Scientist: The target is a periplasmic protein from Campylobacter: MKKFLAFIALSALLLAATQYFEPMQIKFDNRLYSLASSAKPVPNLFTQEYLLPGEKLDSFSYMLSLNTLKFDATPEQAVEQKINDLKELKAKGLKVAYKKGSLANEIYLDITIFSNLNGTPTAEHSIYRYTKQGGNLVLFTIQRRAYKKEGIQRFATNFTIESQDFSKKALATPFPQIISK

The starting nanobody, numbered sequentially along its chain, is: QVQLQESGGGLVQAGGSLRLSCAASGRTFIIFFMGWFRQAPGKEREFVAAVKLSTGNTYYADSVKGRFTISRDNAKNTVFLQMNSLKPEDTAVYYCAGASSLFNVLMPHHVSYWGKGTQVTVSS

Predicted structure:
């Protein structure tokens, strides 16, 4: 009896989150990611994060995000700023690797960073895809993360094969069409 | 590691002001952004303000823009949140946050380092 009511209450809390734009779900690597967070942290930025079933925002292995920036910036300007930020991190001693590339109407960055999140060692491999939609700068990110010594060891051991496969799939994924709510 | 220590919380009447401080210590060179989040009882932790330490560029949530001012003192590895025209809905625990990128400091699940929090209570 109480278990069923508690489950329903938890689900209702998760479903009460504000949604700023479509889509509610994104398919990547034959798996369906569902909206887990929708936010407007500052006036000109809307961000939505998507997770696989059973994953959480503070402990995910894979995450997708869509971000719209409502100001007069080009994908080229945004990529240049991100590269400058990555250069600063690398100059300060973080293990950072990145490469830039292009698709038809996109510029992308392929990024690997080893760092710490609140004392927990982490490794991240991310594909950042920048384009314009309806006059807005849009960033689609496809991210995988490993935590703690053991997780990072597995990440590093399989890095070449898994990173090449991940990047290929991330770049082959259709760029989601954002429809404001 | 990086340690963040907040101070300056307390009880204040509506319309009043408070100034929060957050001192960073440890390996602070990996923090490029510092900022503030707040969490009221029963609510999600929400972004309040952030500053890029190298440039001084500032970012504010809609709910505080015009009332709150974030500033930095890089010599002391400290950021401040000046809170003016306080309202009862500003009542929350305020957390200092540190991150190496703008997106990470704007989103609570991507923040790299948290302080322990300081209570701000605004009475009517």
């Amino acid at each position: 009896m109480k278990k069923f009511l508690a489950f329903i209450a938890l689900s209702a809390l998760l479903l009460a989150a504000t949604q700023y734009f479509e889509p509610m779900q994104i398919k990547f690597d034959n798996r369906l990611y569902s909206l887990a967070s929708s936010a407007k942290p500052v006036p000109n930025l809307f961000t939505q994060e998507y997770l696989l079933p059973g994953e959480k925002l503070d402990s995910f292995s894979y995450m997708l995000s869509l971000n719209t920036l409502k100001f007069d910036a080009t994908p080229e300007q945004a990529v240049e700023q991100k590269i400058n930020d990555l250069k600063e991190l690398k100059a300060k001693g973080l293990k950072v690797a990145y490469k830039k590339g292009s698709l038809a109407n996109e510029i992308y960055l392929d990024i690997t960073i080893f760092s710490n999140l609140n004392g927990t060692p982490t490794a991240e491999h991310s594909i950042y895809r920048y384009t314009k939609q309806g006059g807005n700068l849009v960033l689609f990110t496809i991210q995988r993360r490993a935590y703690k010594k053991e997780g990072i060891q597995r990440f590093a051991t399989n890095f070449t094969i898994e990173s090449q496969d991940f990047s290929k799939k991330a770049l082959a994924t259709p760029f989601p069409q954002i429809i404001s709510k | 590691q990086v340690q963040l220590q907040e101070s300056g919380g307390g009880l204040v009447q509506a319309g009043g002001s408070l100034r929060l401080s957050c001192a960073a210590s440890g390996r602070t060179f990996i923090i490029f952004f510092m900022g503030w989040f707040r969490q009221a009882p029963g609510k999600e932790r929400e972004f309040v303000a952030a500053v890029k330490l190298s440039t001084g560029n500032t970012y504010y949530a809609d709910s505080v823009k015009g009332r709150f001012t974030i500033s930095r003192d890089n010599a002391k590895n400290t950021v401040f949140l000046q809170m003016n025209s306080l309202k009862p809905e500003d009542t929350a625990v305020y957390y200092c946050a540190g991150a190496s990128s703008l997106f990470n400091v704007l989103m609570p699940h991507h923040v790299s380092y948290w302080g322990k929090g300081t209570q701000v209570t605004v009475s009517s």

All binding outcomes here are predictions drawn from computed models of the target–binder complex.

True or false: the double substitution I30W and F32W changes binding very little.

Colleague: False; predicted binding deteriorates, so the starting design remains the running best. In CDR1, Trp30 keeps target Leu94 and adds Gly93, but Trp32 loses target Leu89. Binder Lys52 also loses its salt bridge to target Asp85, suggesting that the bulkier pair shifts the fit.

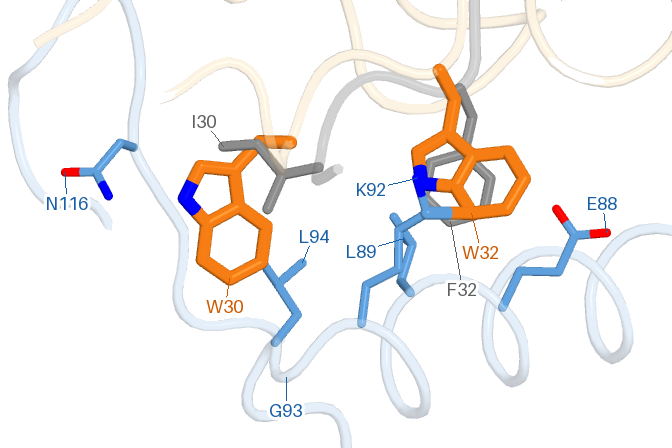
I30W and F32W near target Glu88, Leu89, Lys92 and Leu94, with old side chains gray, new ones orange and target residues blue. Throughout, dashed lines are the polar contacts of just the one model drawn; only those that persist from model to model count as bonds in the text.

Scientist: What is the expected affinity change for L106V with H110L?

Colleague: A decrease. In CDR3, Val106 still meets target Pro41. Leu110, however, cannot make histidine's hydrogen bonds to target Glu49 and Arg145, and only grazes Phe60 and Met63. Leucine may suit those charged neighbors poorly, though neither substitution is tested alone.

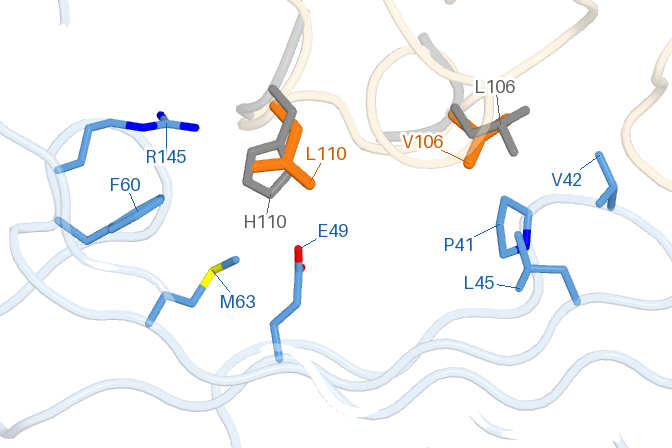
L106V and H110L near target Pro41, Glu49 and Arg145.

Scientist: How does the S100D and F103V mutant stack up against the running best?

Colleague: Behind it, as modeled. Phe103 in CDR3 rests against target Leu45, Asn67 and Leu139, whereas valine finds no lasting contact. Binder Asp100 also draws away from target Leu89. Lost reach, or a charge beside a hydrophobic residue, could be responsible.

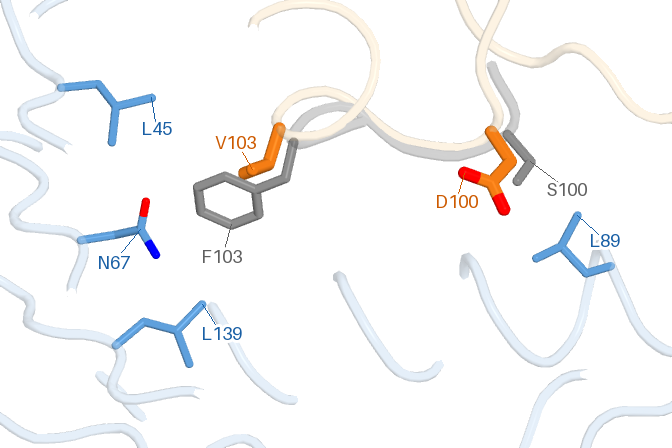
S100D and F103V near target Leu45, Asn67, Leu89 and Leu139.

Scientist: True or false: S100G with M107A makes little difference to binding.

Colleague: False; predicted binding deteriorates sharply. In CDR3, Ser100 and Met107 originally touch target Leu89 and Thr47, respectively. The mutant cannot be placed reliably on the target, so there are no new contacts to interpret. Trimming both side chains may remove support and loosen the loop.

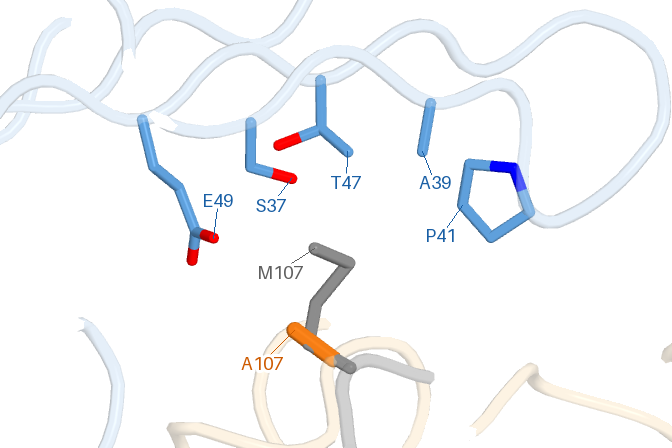
M107A near target Pro41, Thr47 and Glu49.

Scientist: What affinity change is expected from F29S with S112N?

Colleague: An increase, and this becomes the running best. Asn112 in CDR3 keeps the backbone hydrogen bond with target Asn118 and adds bonds to Ser115 and the Asn116 backbone. Binder Trp114 gains a backbone bond to target Asn118 too, while Ser29 in CDR1 largely lets go of target Lys92. The richer polar network plausibly helps, although both substitutions arrive together.

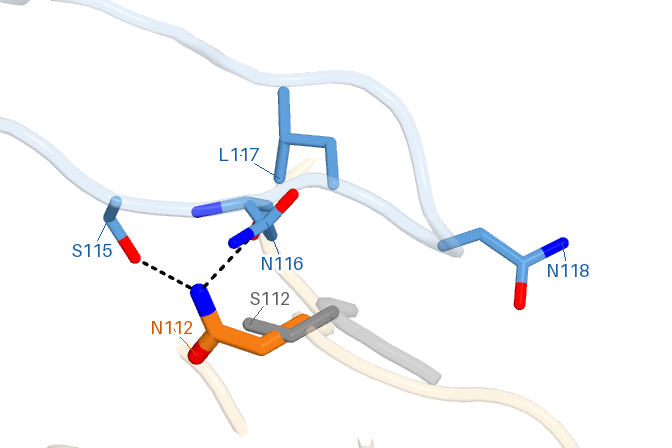
S112N near target Ser115, Asn116 and Asn118.

Scientist: How does S29W with F32Y compare with the running best?

Colleague: It falls behind in predicted binding. In CDR1, Trp29 only brushes target Lys92 despite its size. Tyr32 keeps phenylalanine's contacts and adds a hydrogen bond to target Glu88, so the contacts do not explain the decline.

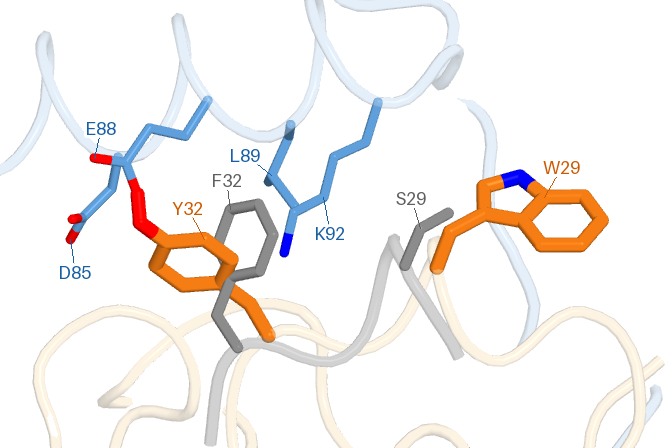
S29W and F32Y near target Glu88, Leu89 and Lys92.

Scientist: True or false: K52R changes binding very little.

Colleague: False; predicted binding improves, and the substitution is kept. Either residue at this CDR2 position forms a salt bridge with target Asp85, while binder Phe32 now loses target Lys92. Arginine's broad, flat charged group may meet the carboxylate with better geometry.

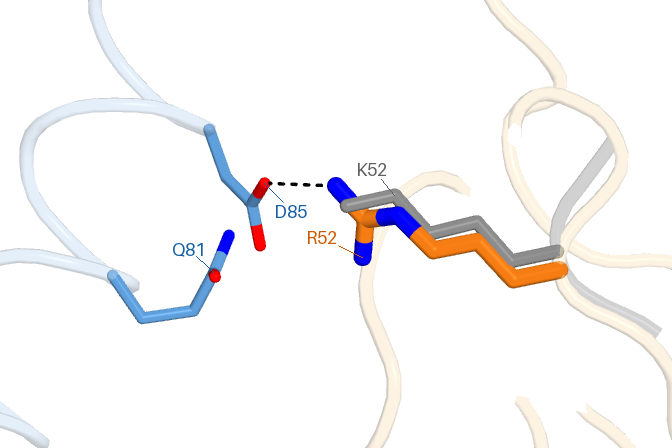
K52R near target Gln81 and Asp85.

Scientist: What is the expected affinity change for F32L with M107R?

Colleague: An increase, so both carry forward. Arg107 in CDR3 preserves methionine's contact with target Thr47 and adds a salt bridge to Glu49. Leu32 in CDR1 retains target Glu88 and Leu89 and picks up Asp85, while binder Arg52 now bridges to target Glu88 as well. Better charge pairing is a likely reason, though the credit cannot be divided.

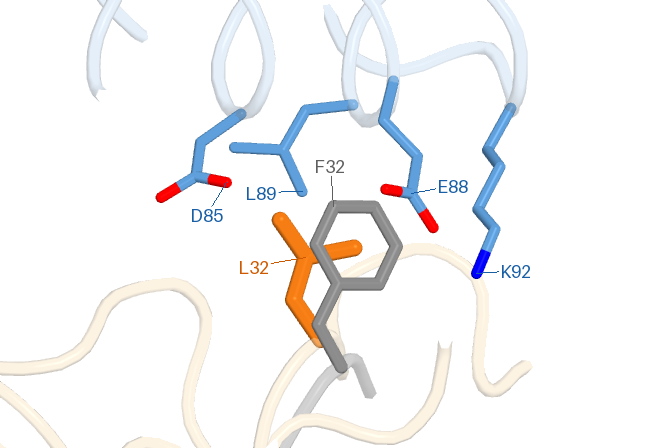
F32L near target Asp85, Glu88 and Leu89.

Scientist: How does the V111I and N112L mutant stack up?

Colleague: Far behind the running best in predicted binding. In CDR3, Ile111 skims target Leu117 much as valine does. Leu112 keeps the backbone bond with target Asn118 but forfeits the bonds to Ser115 and Asn116. That strengthens the case that asparagine's polar side chain matters.

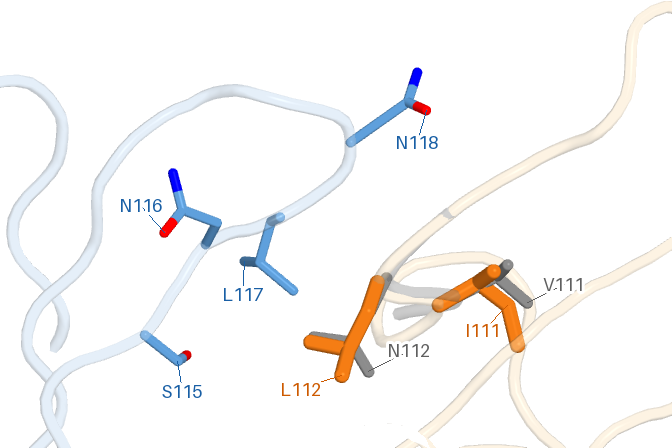
V111I and N112L near target Ser115, Asn116, Leu117 and Asn118.

Scientist: True or false: S100L changes binding very little.

Colleague: True, as modeled, and the running best stands. Leucine extends this CDR3 position's contact from target Leu89 to Leu94 as well, but binder Asn112 loses its bond to target Ser115. The gain and loss may cancel.

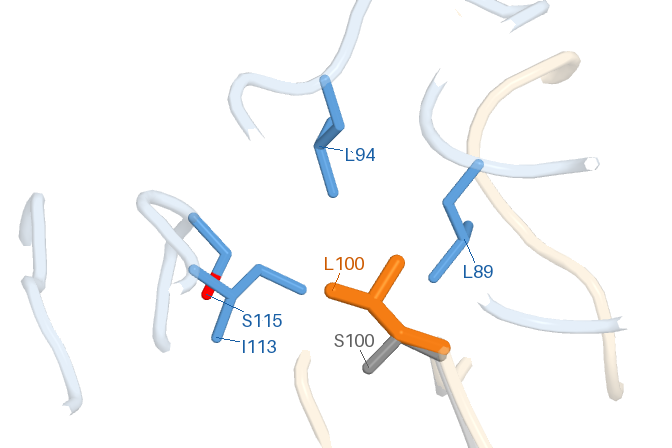
S100L near target Leu89, Leu94 and Ser115.

Scientist: What affinity change is expected for F103L with H110G?

Colleague: None to speak of, and neither is kept. In CDR3, Leu103 holds target Asn67 but loses Leu45, Leu69 and Leu139. Gly110 gives up histidine's bonds to target Glu49 and Arg145 and its contacts with Phe60 and Met63. The contacts leave it unexplained why such losses cost so little.

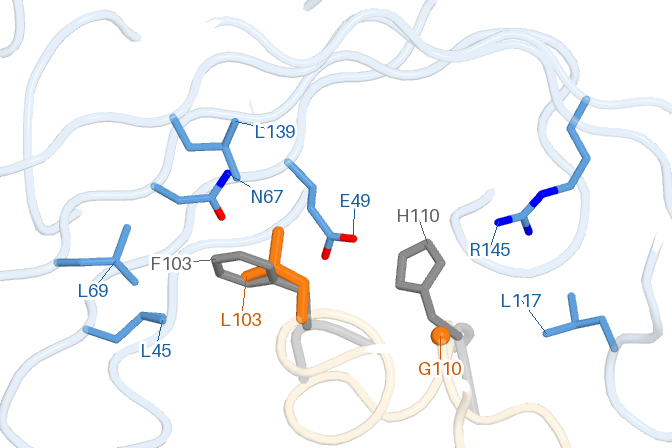
F103L and H110G near target Leu45, Glu49, Asn67 and Arg145.

Scientist: Where does H109Y stand against the running best?

Colleague: Roughly level in predicted binding, so histidine stays. Tyr109 in CDR3 still lies against target Leu57 and also reaches Asp58. Binder Arg52 loses its bridge to target Glu88, perhaps offsetting the extra contact.

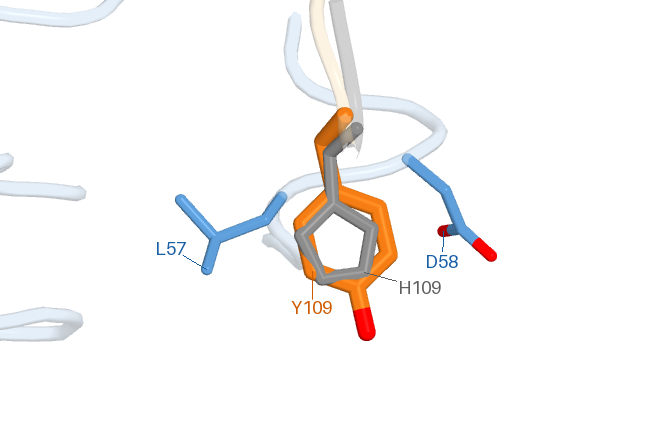
H109Y near target Leu57 and Asp58.

Scientist: True or false: F103L with H110N leaves binding much the same.

Colleague: True, in the prediction, and the running best is unchanged. Binder Leu103 again retains only target Asn67, while binder Asn110 sits loosely by target Glu49 and Arg145 without histidine's hydrogen bonds. Those bonds again appear dispensable, at least alongside F103L.

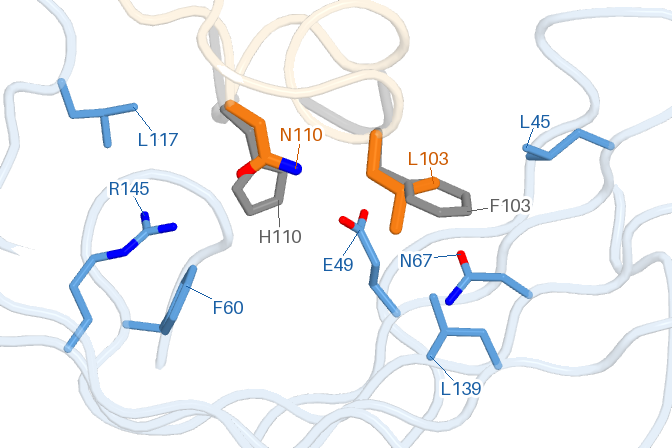
F103L and H110N near target Glu49, Asn67 and Arg145.

Scientist: What is the expected affinity change for S101D?

Colleague: Hardly any, so serine stays. Ser101 in CDR3 scarcely reaches target Lys82, whereas aspartate forms a salt bridge with it. Binder Arg52 meanwhile loses its bridge to target Glu88, so one charge pair may simply replace another.

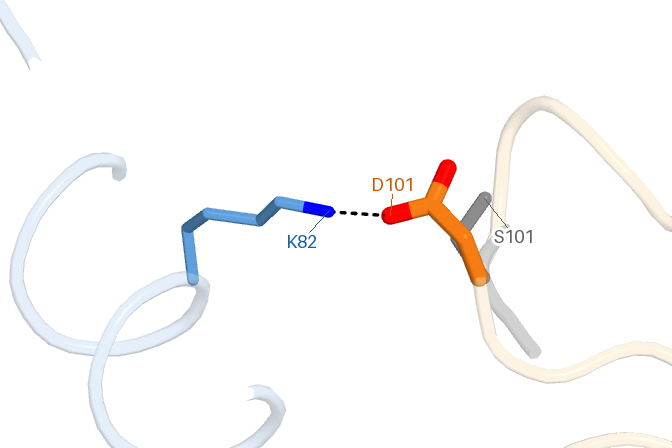
S101D near target Lys82.

Scientist: How does R52D with L106S measure up to the running best?

Colleague: It is predicted to fall far behind. Asp52 in CDR2 loses arginine's bridges to target Asp85 and Glu88 and finds no stable partner, while Ser106 in CDR3 still contacts target Pro41. Repulsion from the acidic pair is a likely cause, though losing leucine's hydrophobic surface may contribute.

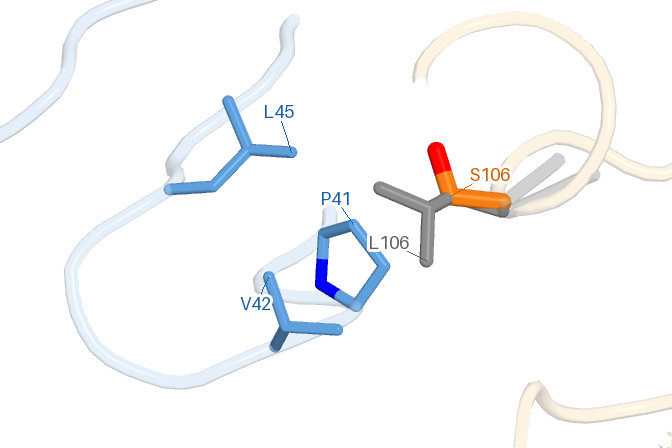
L106S near target Pro41, Val42 and Leu45.

Scientist: True or false: R107H with H109R changes binding very little.

Colleague: False; predicted binding deteriorates. In CDR3, His107 hydrogen-bonds to target Thr47 but loses the Glu49 salt bridge. Arg109 takes over that bridge, keeps target Leu57 and adds Ser37, Phe60, Met63 and Arg145. However, binder Phe103 loses target Leu45, and binder His110 loses target Met63. Moving the charge may unsettle the loop despite the added contacts.

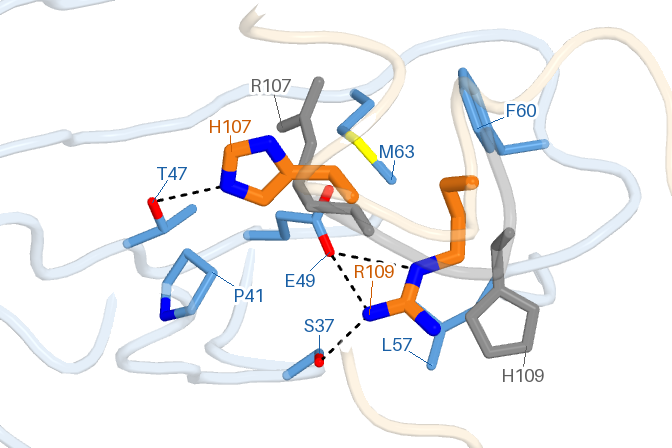
R107H and H109R near target Ser37, Thr47, Glu49 and Met63.

Scientist: Which design is best overall?

Colleague: The one carrying F29S, F32L, K52R, M107R and S112N, predicted to bind far better than the start: QVQLQESGGGLVQAGGSLRLSCAASGRTSIILFMGWFRQAPGKEREFVAAVRLSTGNTYYADSVKGRFTISRDNAKNTVFLQMNSLKPEDTAVYYCAGASSLFNVLRPHHVNYWGKGTQVTVSS

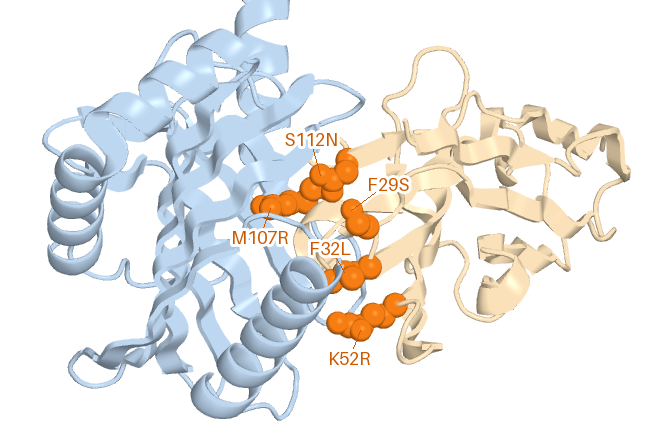
The final complex, with the target pale blue, the binder pale orange and side chains that differ from the start as orange spheres.

Scientist: What does this target want from a binder?

Colleague: The predictions favor arginine at binder position 52, facing target Asp85 and Glu88, and at 107, facing target Glu49. They also favor binder Asn112 hydrogen-bonding along target Ser115 to Asn118, and a compact binder Leu32 against the target helix bearing Leu89. Of these, only Arg52 shows its benefit in isolation.

Binder Phe103 covers a leucine-rich target patch, although leucine there is tolerated alongside glycine or asparagine at 110. Framework Phe47 meets target Pro41 and Val42, and framework Asp62 pairs with target Lys40, but neither is varied.

The predictions disfavor mutants that put an acid at binder position 52, leucine at 112 or bulkier aromatics in CDR1, that strip both 100 and 107, or that move arginine from 107 to 109. All of those warnings rest on paired substitutions.